Researcher: The most distinctive residue of this site is the proline that ends the chain of our target, the bacterial FAD assembly factor SdhE. The binder is an antibody Fv, numbered sequentially along each chain.

Target: MNSSAPVTSSSPPPTGRDENEIVDPLAARRRRLHYRSWHRGTKEADILIGGFCDKHLADWGEAEIQWYEQLLEETDVDIMAWAIGTAPVPERYQGEIMSAMQALDYLSTP

Starting design: VH: DVQLQESGPGLVKPSQSLSLTCSVTGYSLTSNYIWSWIRQFPGNKLEWMGYINFKGKTGFNPSLKSRFSITRDTSKNQFFLKLNSVTTEDTATYYCTRGDLLNLGIQFWGQGTSVTVSS VL: DIQLTQTTSSLSASLGDRVTISCRASQDVPDRLNWYQQKPDGTVKLLIYYTDSLASGVPSRFTASGSGRDYSLAISNLEQEDIATYFCQQAKSSPRTFGGGTKLEIK

Modeller: All structures and outcomes here are computed, with no experiment behind them. Initially, heavy-chain Ile34, Trp48 and Tyr51 and light-chain Ser94 and Arg96 surround that proline, Pro110. Heavy-chain CDR3 lies against the target's Glu44, Ile47 and Leu48, and light-chain CDR2 meets its Lys43.

Researcher: What happens with light-chain aspartate 52 to serine and serine 53 to histidine?

Modeller: The variant is predicted to bind more weakly. These CDR2 residues give the target's Lys43 a salt bridge and a hydrogen bond. Afterwards no reliable pose emerges, perhaps because the lysine loses its countercharge.

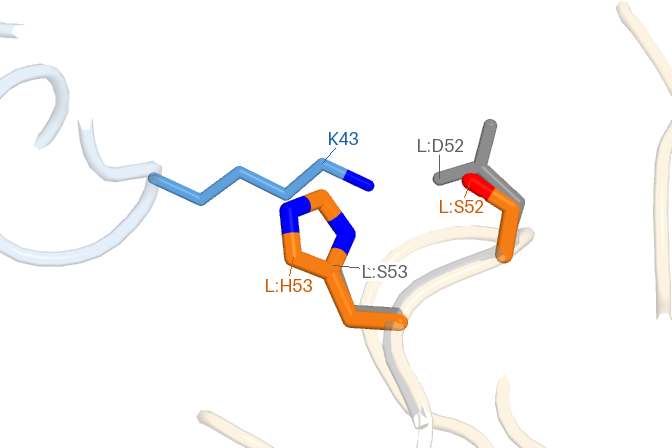
Light-chain Ser52 and His53, overlaid on the earlier pose near target Lys43, with old side chains gray, new ones orange and the target blue. Each close-up shows one of several predicted models, with close polar atoms joined by dashes; the text counts only contacts that most of the models share.

Researcher: And light-chain proline 30 to serine, serine 53 to aspartate and arginine 96 to threonine?

Modeller: Predicted binding is much tighter, and this becomes the parent sequence. Asp53 turns a hydrogen bond to the target's Lys43 into a salt bridge, Thr96 keeps the Pro110 contact, and position 30 stays off the interface. Heavy-chain Asn103 gains hydrogen bonds to the target's Ser108 and Thr109, while light-chain Tyr49 loses its bond to Glu44. Charge pairing plausibly helps, but no substitution is isolated.

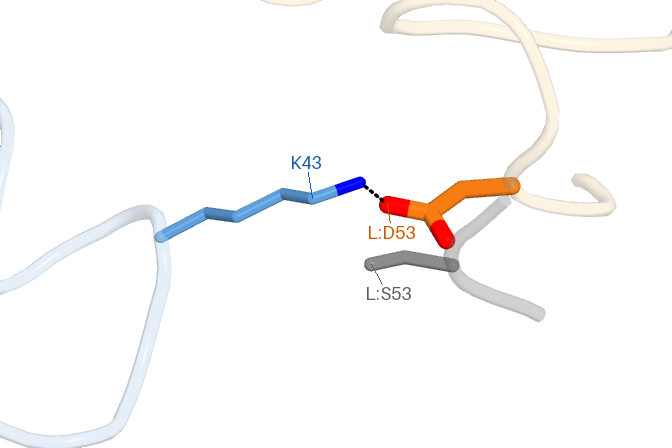
Light-chain serine 53 to aspartate, beside target Lys43.

Researcher: What about light-chain serine 94 to alanine, proline 95 to valine and threonine 96 to asparagine?

Modeller: That is predicted to bind more weakly. Ala94 lacks the hydroxyl that bonds to the target's Pro110 backbone, and Val95 makes no lasting contact. Asn96 trades Pro110 packing for a hydrogen bond to Thr109, whose backbone loses heavy-chain Asn103. The grip on the tail seems looser.

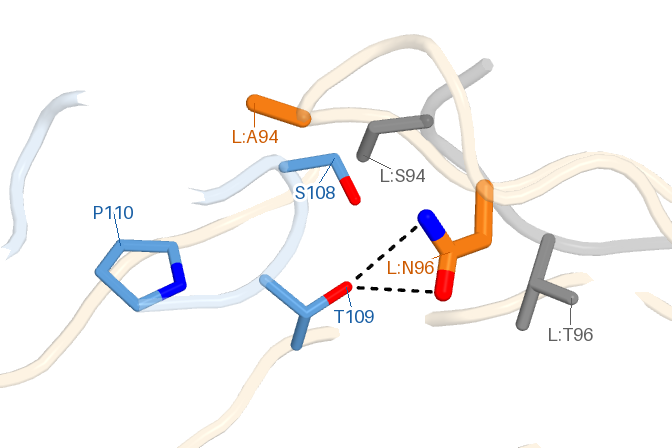
Light-chain Asn96 and Ala94 substitutions near target Ser108, Thr109 and Pro110.

Researcher: Heavy-chain isoleucine 34 to serine and serine 36 to tyrosine, with light-chain serine 94 to threonine?

Modeller: Much weaker binding is predicted, with no dependable pose. All three original residues touch the target's Pro110, Ser36 only lightly, so the substitutions may deform its pocket.

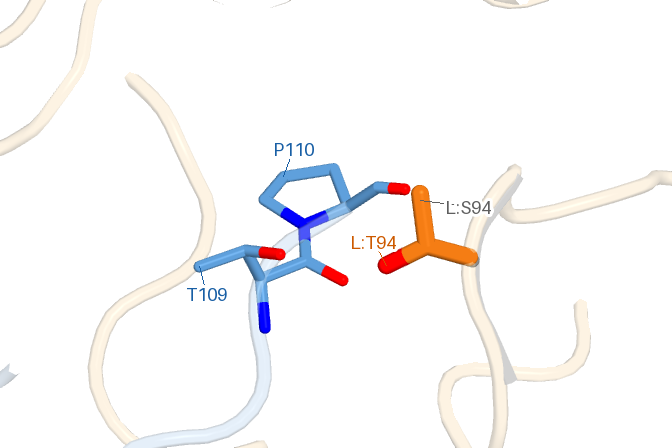
Light-chain serine 94 to threonine, overlaid on the earlier pose by target Thr109 and Pro110.

Researcher: How about heavy-chain leucine 101 to isoleucine and light-chain tyrosine 50 to isoleucine?

Modeller: Predicted binding is about unchanged, so the parent sequence stays. Ile101 only brushes the target's Ile84, where leucine rests against it. Ile50 loses the target's Ile47 but keeps Lys43, adding a backbone hydrogen bond. The aromatic ring appears dispensable.

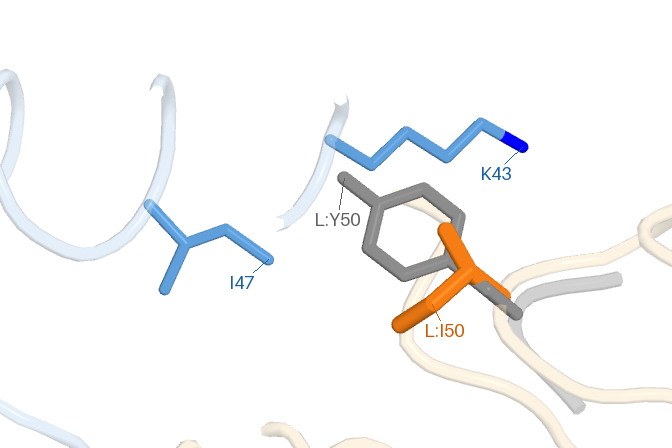
Light-chain tyrosine 50 to isoleucine, with target Lys43 and Ile47.

Researcher: Heavy-chain lysine 55 to asparagine, with light-chain tyrosine 50 to aspartate and proline 95 to aspartate?

Modeller: This variant is predicted to bind far more weakly, and its placement is uncertain. Asparagine may be too short for Lys55's bond to the target's Gln102 backbone, and the aspartates put charge where nonpolar surface meets Ile47 and grazes Pro110.

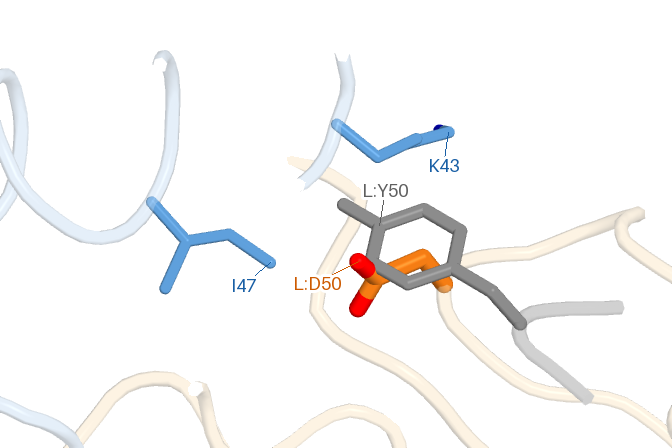
Light-chain tyrosine 50 to aspartate, near target Lys43 and Ile47.

Researcher: What of heavy-chain leucine 101 to phenylalanine and asparagine 103 to valine?

Modeller: Again predicted binding is much weaker, without a trustworthy pose. Phenylalanine may crowd the target's Ile84. Valine cannot make Asn103's side-chain hydrogen bonds along the target's tail, and its branching may strain CDR3.

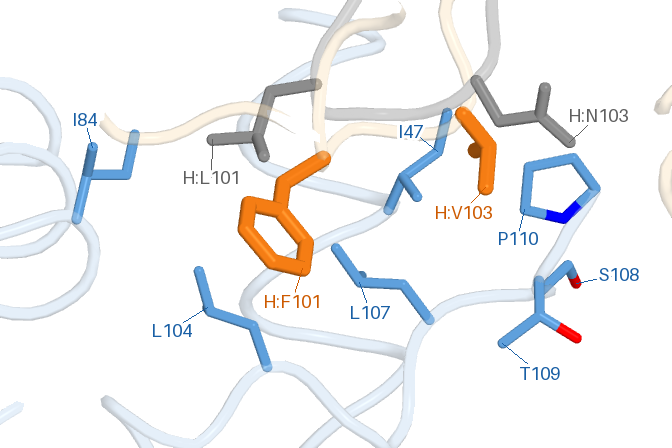
Heavy-chain Val103 and Phe101 substitutions amid target Ile84, Leu104 and Leu107 to Pro110.

Researcher: Heavy-chain phenylalanine 54 to methionine, with light-chain tyrosine 50 to tryptophan and serine 94 to threonine?

Modeller: The model predicts far weaker binding. Met54 still meets the target's Leu104, and Trp50 its Lys43 and Ile47. Thr94 bonds to Thr109 instead of Pro110, while heavy-chain Ile34 and Asn103 lose Pro110 packing and the Ser108 bond, respectively. The tail may sit less well, though these contacts hardly explain so large a drop.

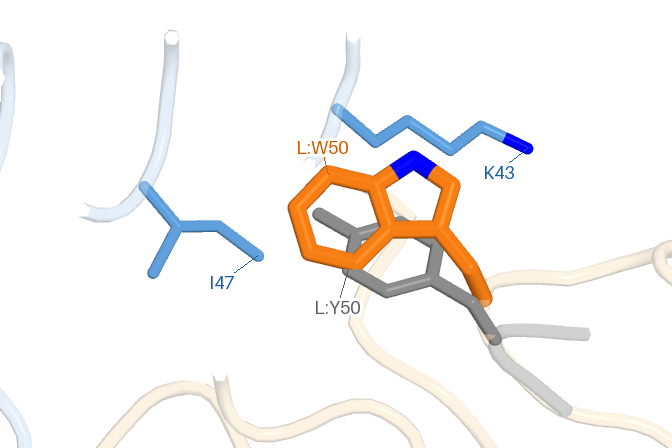
Light-chain tyrosine 50 to tryptophan, against target Lys43 and Ile47.

Researcher: And heavy-chain lysine 55 to arginine with light-chain serine 94 to methionine?

Modeller: It is predicted to bind more weakly. Arg55 keeps the target's Gln102 backbone and adds Leu104. Met94 gives up the Pro110 bond and only skims Thr109, whose backbone loses heavy-chain Asn103. The tail is the likelier problem.

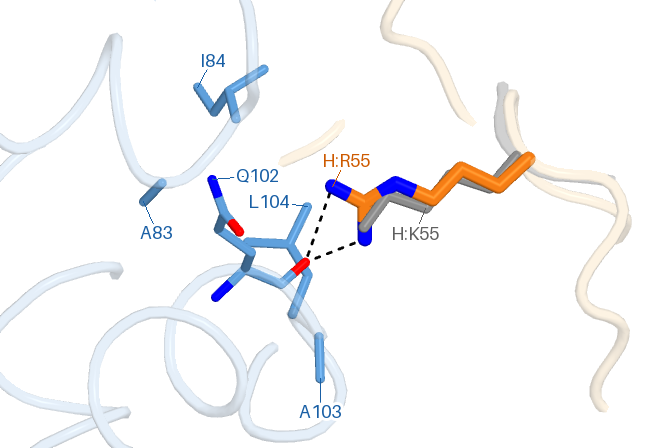
Heavy-chain lysine 55 to arginine, near target Ile84, Gln102 and Leu104.

Researcher: Heavy-chain leucine 104 to alanine, with light-chain tyrosine 49 to phenylalanine and serine 94 to asparagine?

Modeller: Weaker binding is predicted, and the pose moves. Ala104 gives up leucine's packing on the target's Glu44 and Ile47, Phe49 loses a faint Glu44 contact, and Asn94 leaves Pro110 for Ser108. Alanine may be too small to brace CDR3 against the helix.

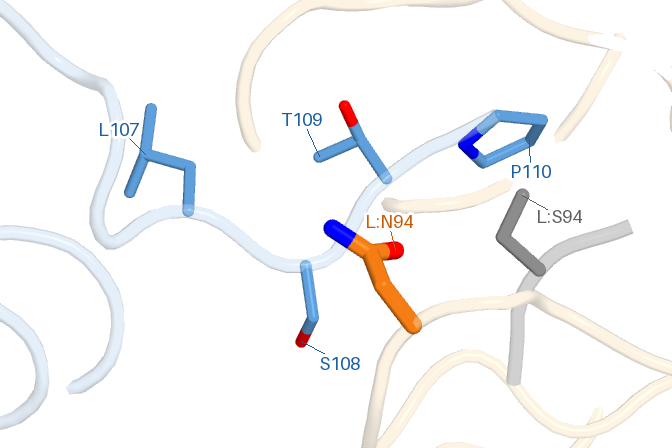
Light-chain serine 94 to asparagine, beside target Leu107 to Pro110.

Researcher: What about heavy-chain lysine 55 to arginine and asparagine 103 to glycine, with light-chain threonine 96 to serine?

Modeller: It is predicted to bind about as tightly, and the parent sequence is kept. Gly103 drops asparagine's tail contacts, and light-chain Ser94 loses its Pro110 bond, though Ser96 retains packing there. Arg55 adds bonds to the target's Ala83 and Ile84 backbone, possibly compensating.

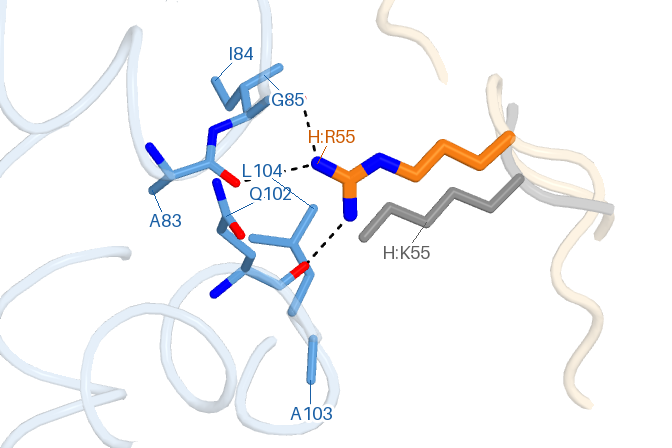
Heavy-chain lysine 55 to arginine, with target Ala83, Ile84 and Gln102.

Researcher: Heavy-chain asparagine 103 to glycine, with light-chain aspartate 31 to lysine and serine 93 to lysine?

Modeller: This one is predicted to bind more tightly and becomes the parent sequence. Gly103 and Lys93 only graze the target's tail, and position 31 remains out of contact. Heavy-chain Leu102 gains the target's Ile47, and heavy-chain Ile106 and light-chain Gln89 engage Pro110, although light-chain Asp52 loses its salt bridge and Tyr50 its Ile47 contact. Glycine may let neighbours settle closer, but its own contribution is unclear.

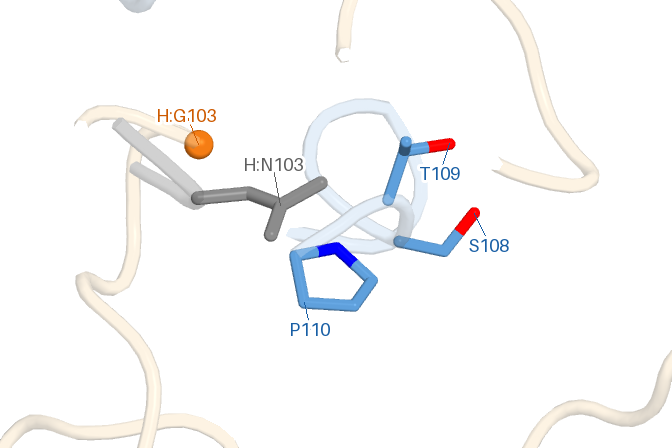
Heavy-chain asparagine 103 to glycine, by target Ser108, Thr109 and Pro110.

Researcher: Heavy-chain asparagine 32 to leucine and phenylalanine 54 to leucine, with light-chain tyrosine 50 to glutamate?

Modeller: Predicted binding is far weaker, with no convincing pose. The original residues lie against the target's Ile84, Leu104 and Lys43, respectively. A nearby lysine is apparently no guarantee that an added acid will help.

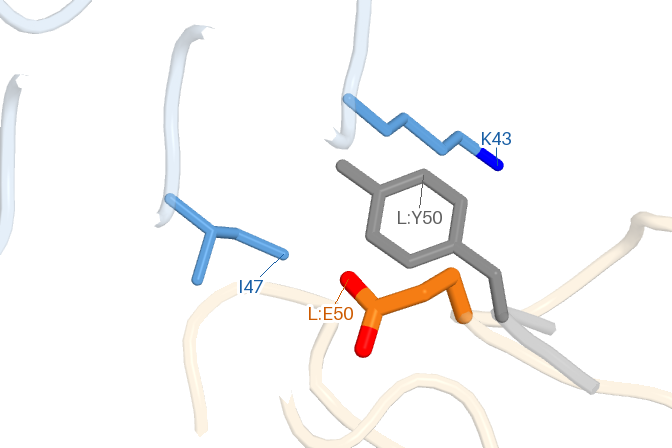
Light-chain tyrosine 50 to glutamate, near target Lys43 and Ile47.

Researcher: And heavy-chain tyrosine 51 to glutamate and leucine 104 to serine, with light-chain arginine 32 to lysine?

Modeller: The variant is predicted to bind much more weakly and finds no settled position. In the parent sequence, Tyr51 covers the target's Ser108, Leu104 its Lys43 and Glu44, and Arg32 its Ile47. Smaller replacements probably leave gaps.

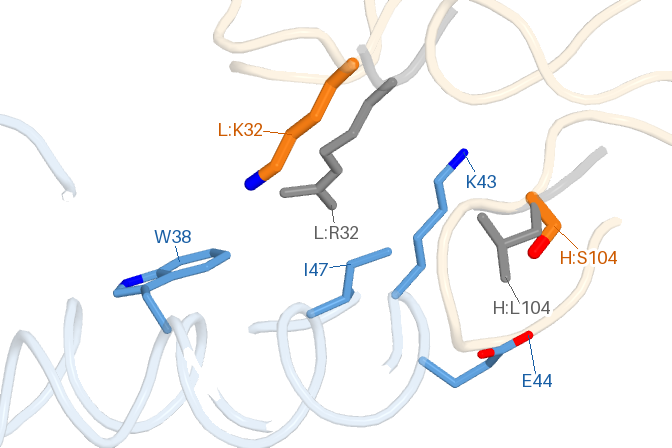
Light-chain Lys32 and heavy-chain Ser104 substitutions near target Trp38, Lys43, Glu44 and Ile47.

Researcher: Heavy-chain leucine 101 to lysine and isoleucine 106 to valine, with light-chain glutamine 89 to histidine?

Modeller: Far weaker binding is expected, and no pose is credible. Lysine brings charge to leucine's hydrophobic contact with the target's Ile84, while the other substitutions may disturb Ile106's packing and Gln89's hydrogen bond at Pro110.

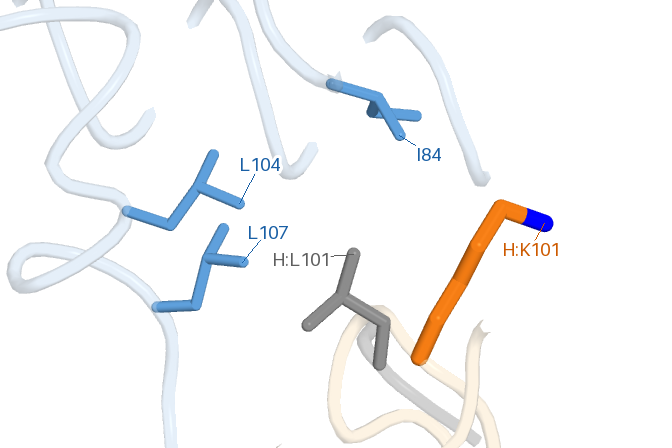
Heavy-chain leucine 101 to lysine, among target Ile84, Leu104 and Leu107.

Researcher: What about heavy-chain asparagine 32 to tryptophan and leucine 101 to phenylalanine, with light-chain glutamine 89 to phenylalanine?

Modeller: That is predicted to bind much more weakly, again without a reliable pose. Rings may overfill the space that Asn32 and Leu101 occupy by the target's Ile84, and Phe89 cannot replace glutamine's bond to Pro110.

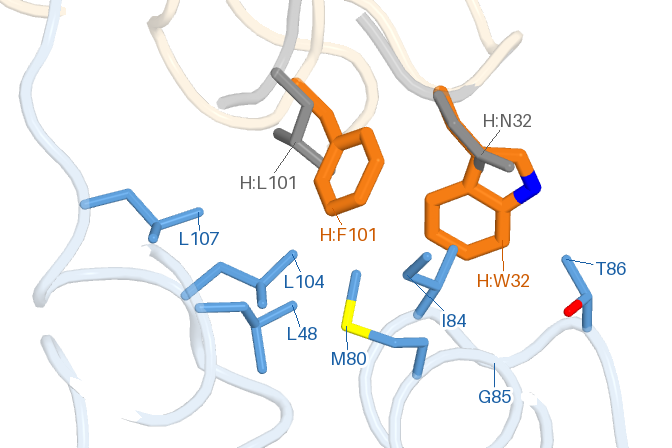
Heavy-chain Phe101 and Trp32 substitutions near target Met80, Ile84 and Leu104.

Researcher: Heavy-chain tyrosine 33 to aspartate and leucine 102 to tyrosine?

Modeller: Tighter binding is predicted, and both are carried forward. Tyr102 keeps the target's Glu44, Ile47 and Leu48 and exchanges Leu107 for Met80, suggesting the ring fills more of this hydrophobic patch. Light-chain Ala91 gains a backbone bond to the target's Thr109 as Thr96 leaves it. Position 33 has no stable contact either way, but could act indirectly.

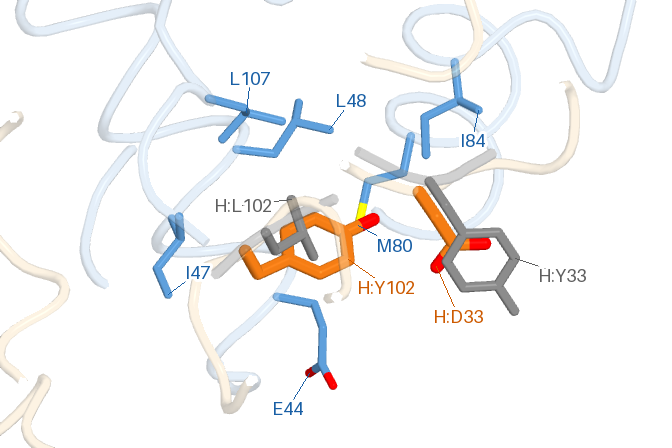
Heavy-chain Tyr102 and Asp33 substitutions, with target Glu44, Ile47, Leu48 and Met80.

Researcher: Which design comes out best?

Modeller: That last variant, predicted to bind far more tightly than the starting design: VH: DVQLQESGPGLVKPSQSLSLTCSVTGYSLTSNDIWSWIRQFPGNKLEWMGYINFKGKTGFNPSLKSRFSITRDTSKNQFFLKLNSVTTEDTATYYCTRGDLYGLGIQFWGQGTSVTVSS VL: DIQLTQTTSSLSASLGDRVTISCRASQDVSKRLNWYQQKPDGTVKLLIYYTDDLASGVPSRFTASGSGRDYSLAISNLEQEDIATYFCQQAKKSPTTFGGGTKLEIK

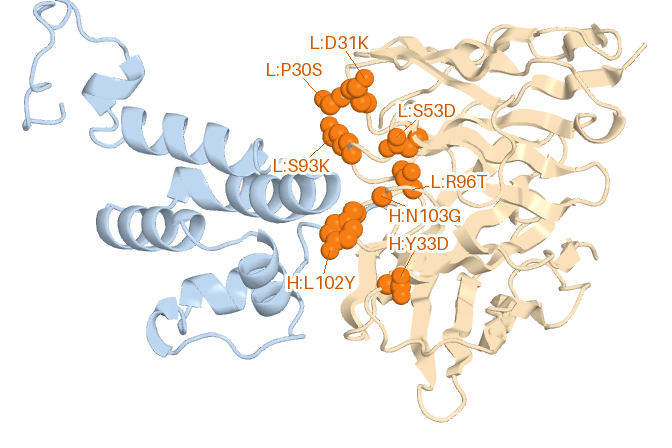
The final complex, target pale blue and binder pale orange, with side chains that differ from the start as orange spheres.

Researcher: What does this target want from a binder?

Modeller: Substitutions come in groups, so single-position lessons are inferences. The predictions favor enclosing the target's Pro110 with heavy-chain Trp48 and Ile106 and a small residue at light-chain 96, while light-chain Gln89 bonds to its backbone. They favor aspartate at light-chain 53 for the target's Lys43, tyrosine at heavy-chain 102 for Ile47, Leu48 and Met80, and leucine at heavy-chain 104 against Glu44. Around the target's Ile84 and Leu104, they favor heavy-chain Asn32, Phe54 and an aliphatic residue at 101, with a long basic side chain at 55 reaching Gln102. They weigh against rings or charge at heavy-chain 101, shrinking heavy-chain Leu104, acids at light-chain 50 and replacing light-chain Ser94.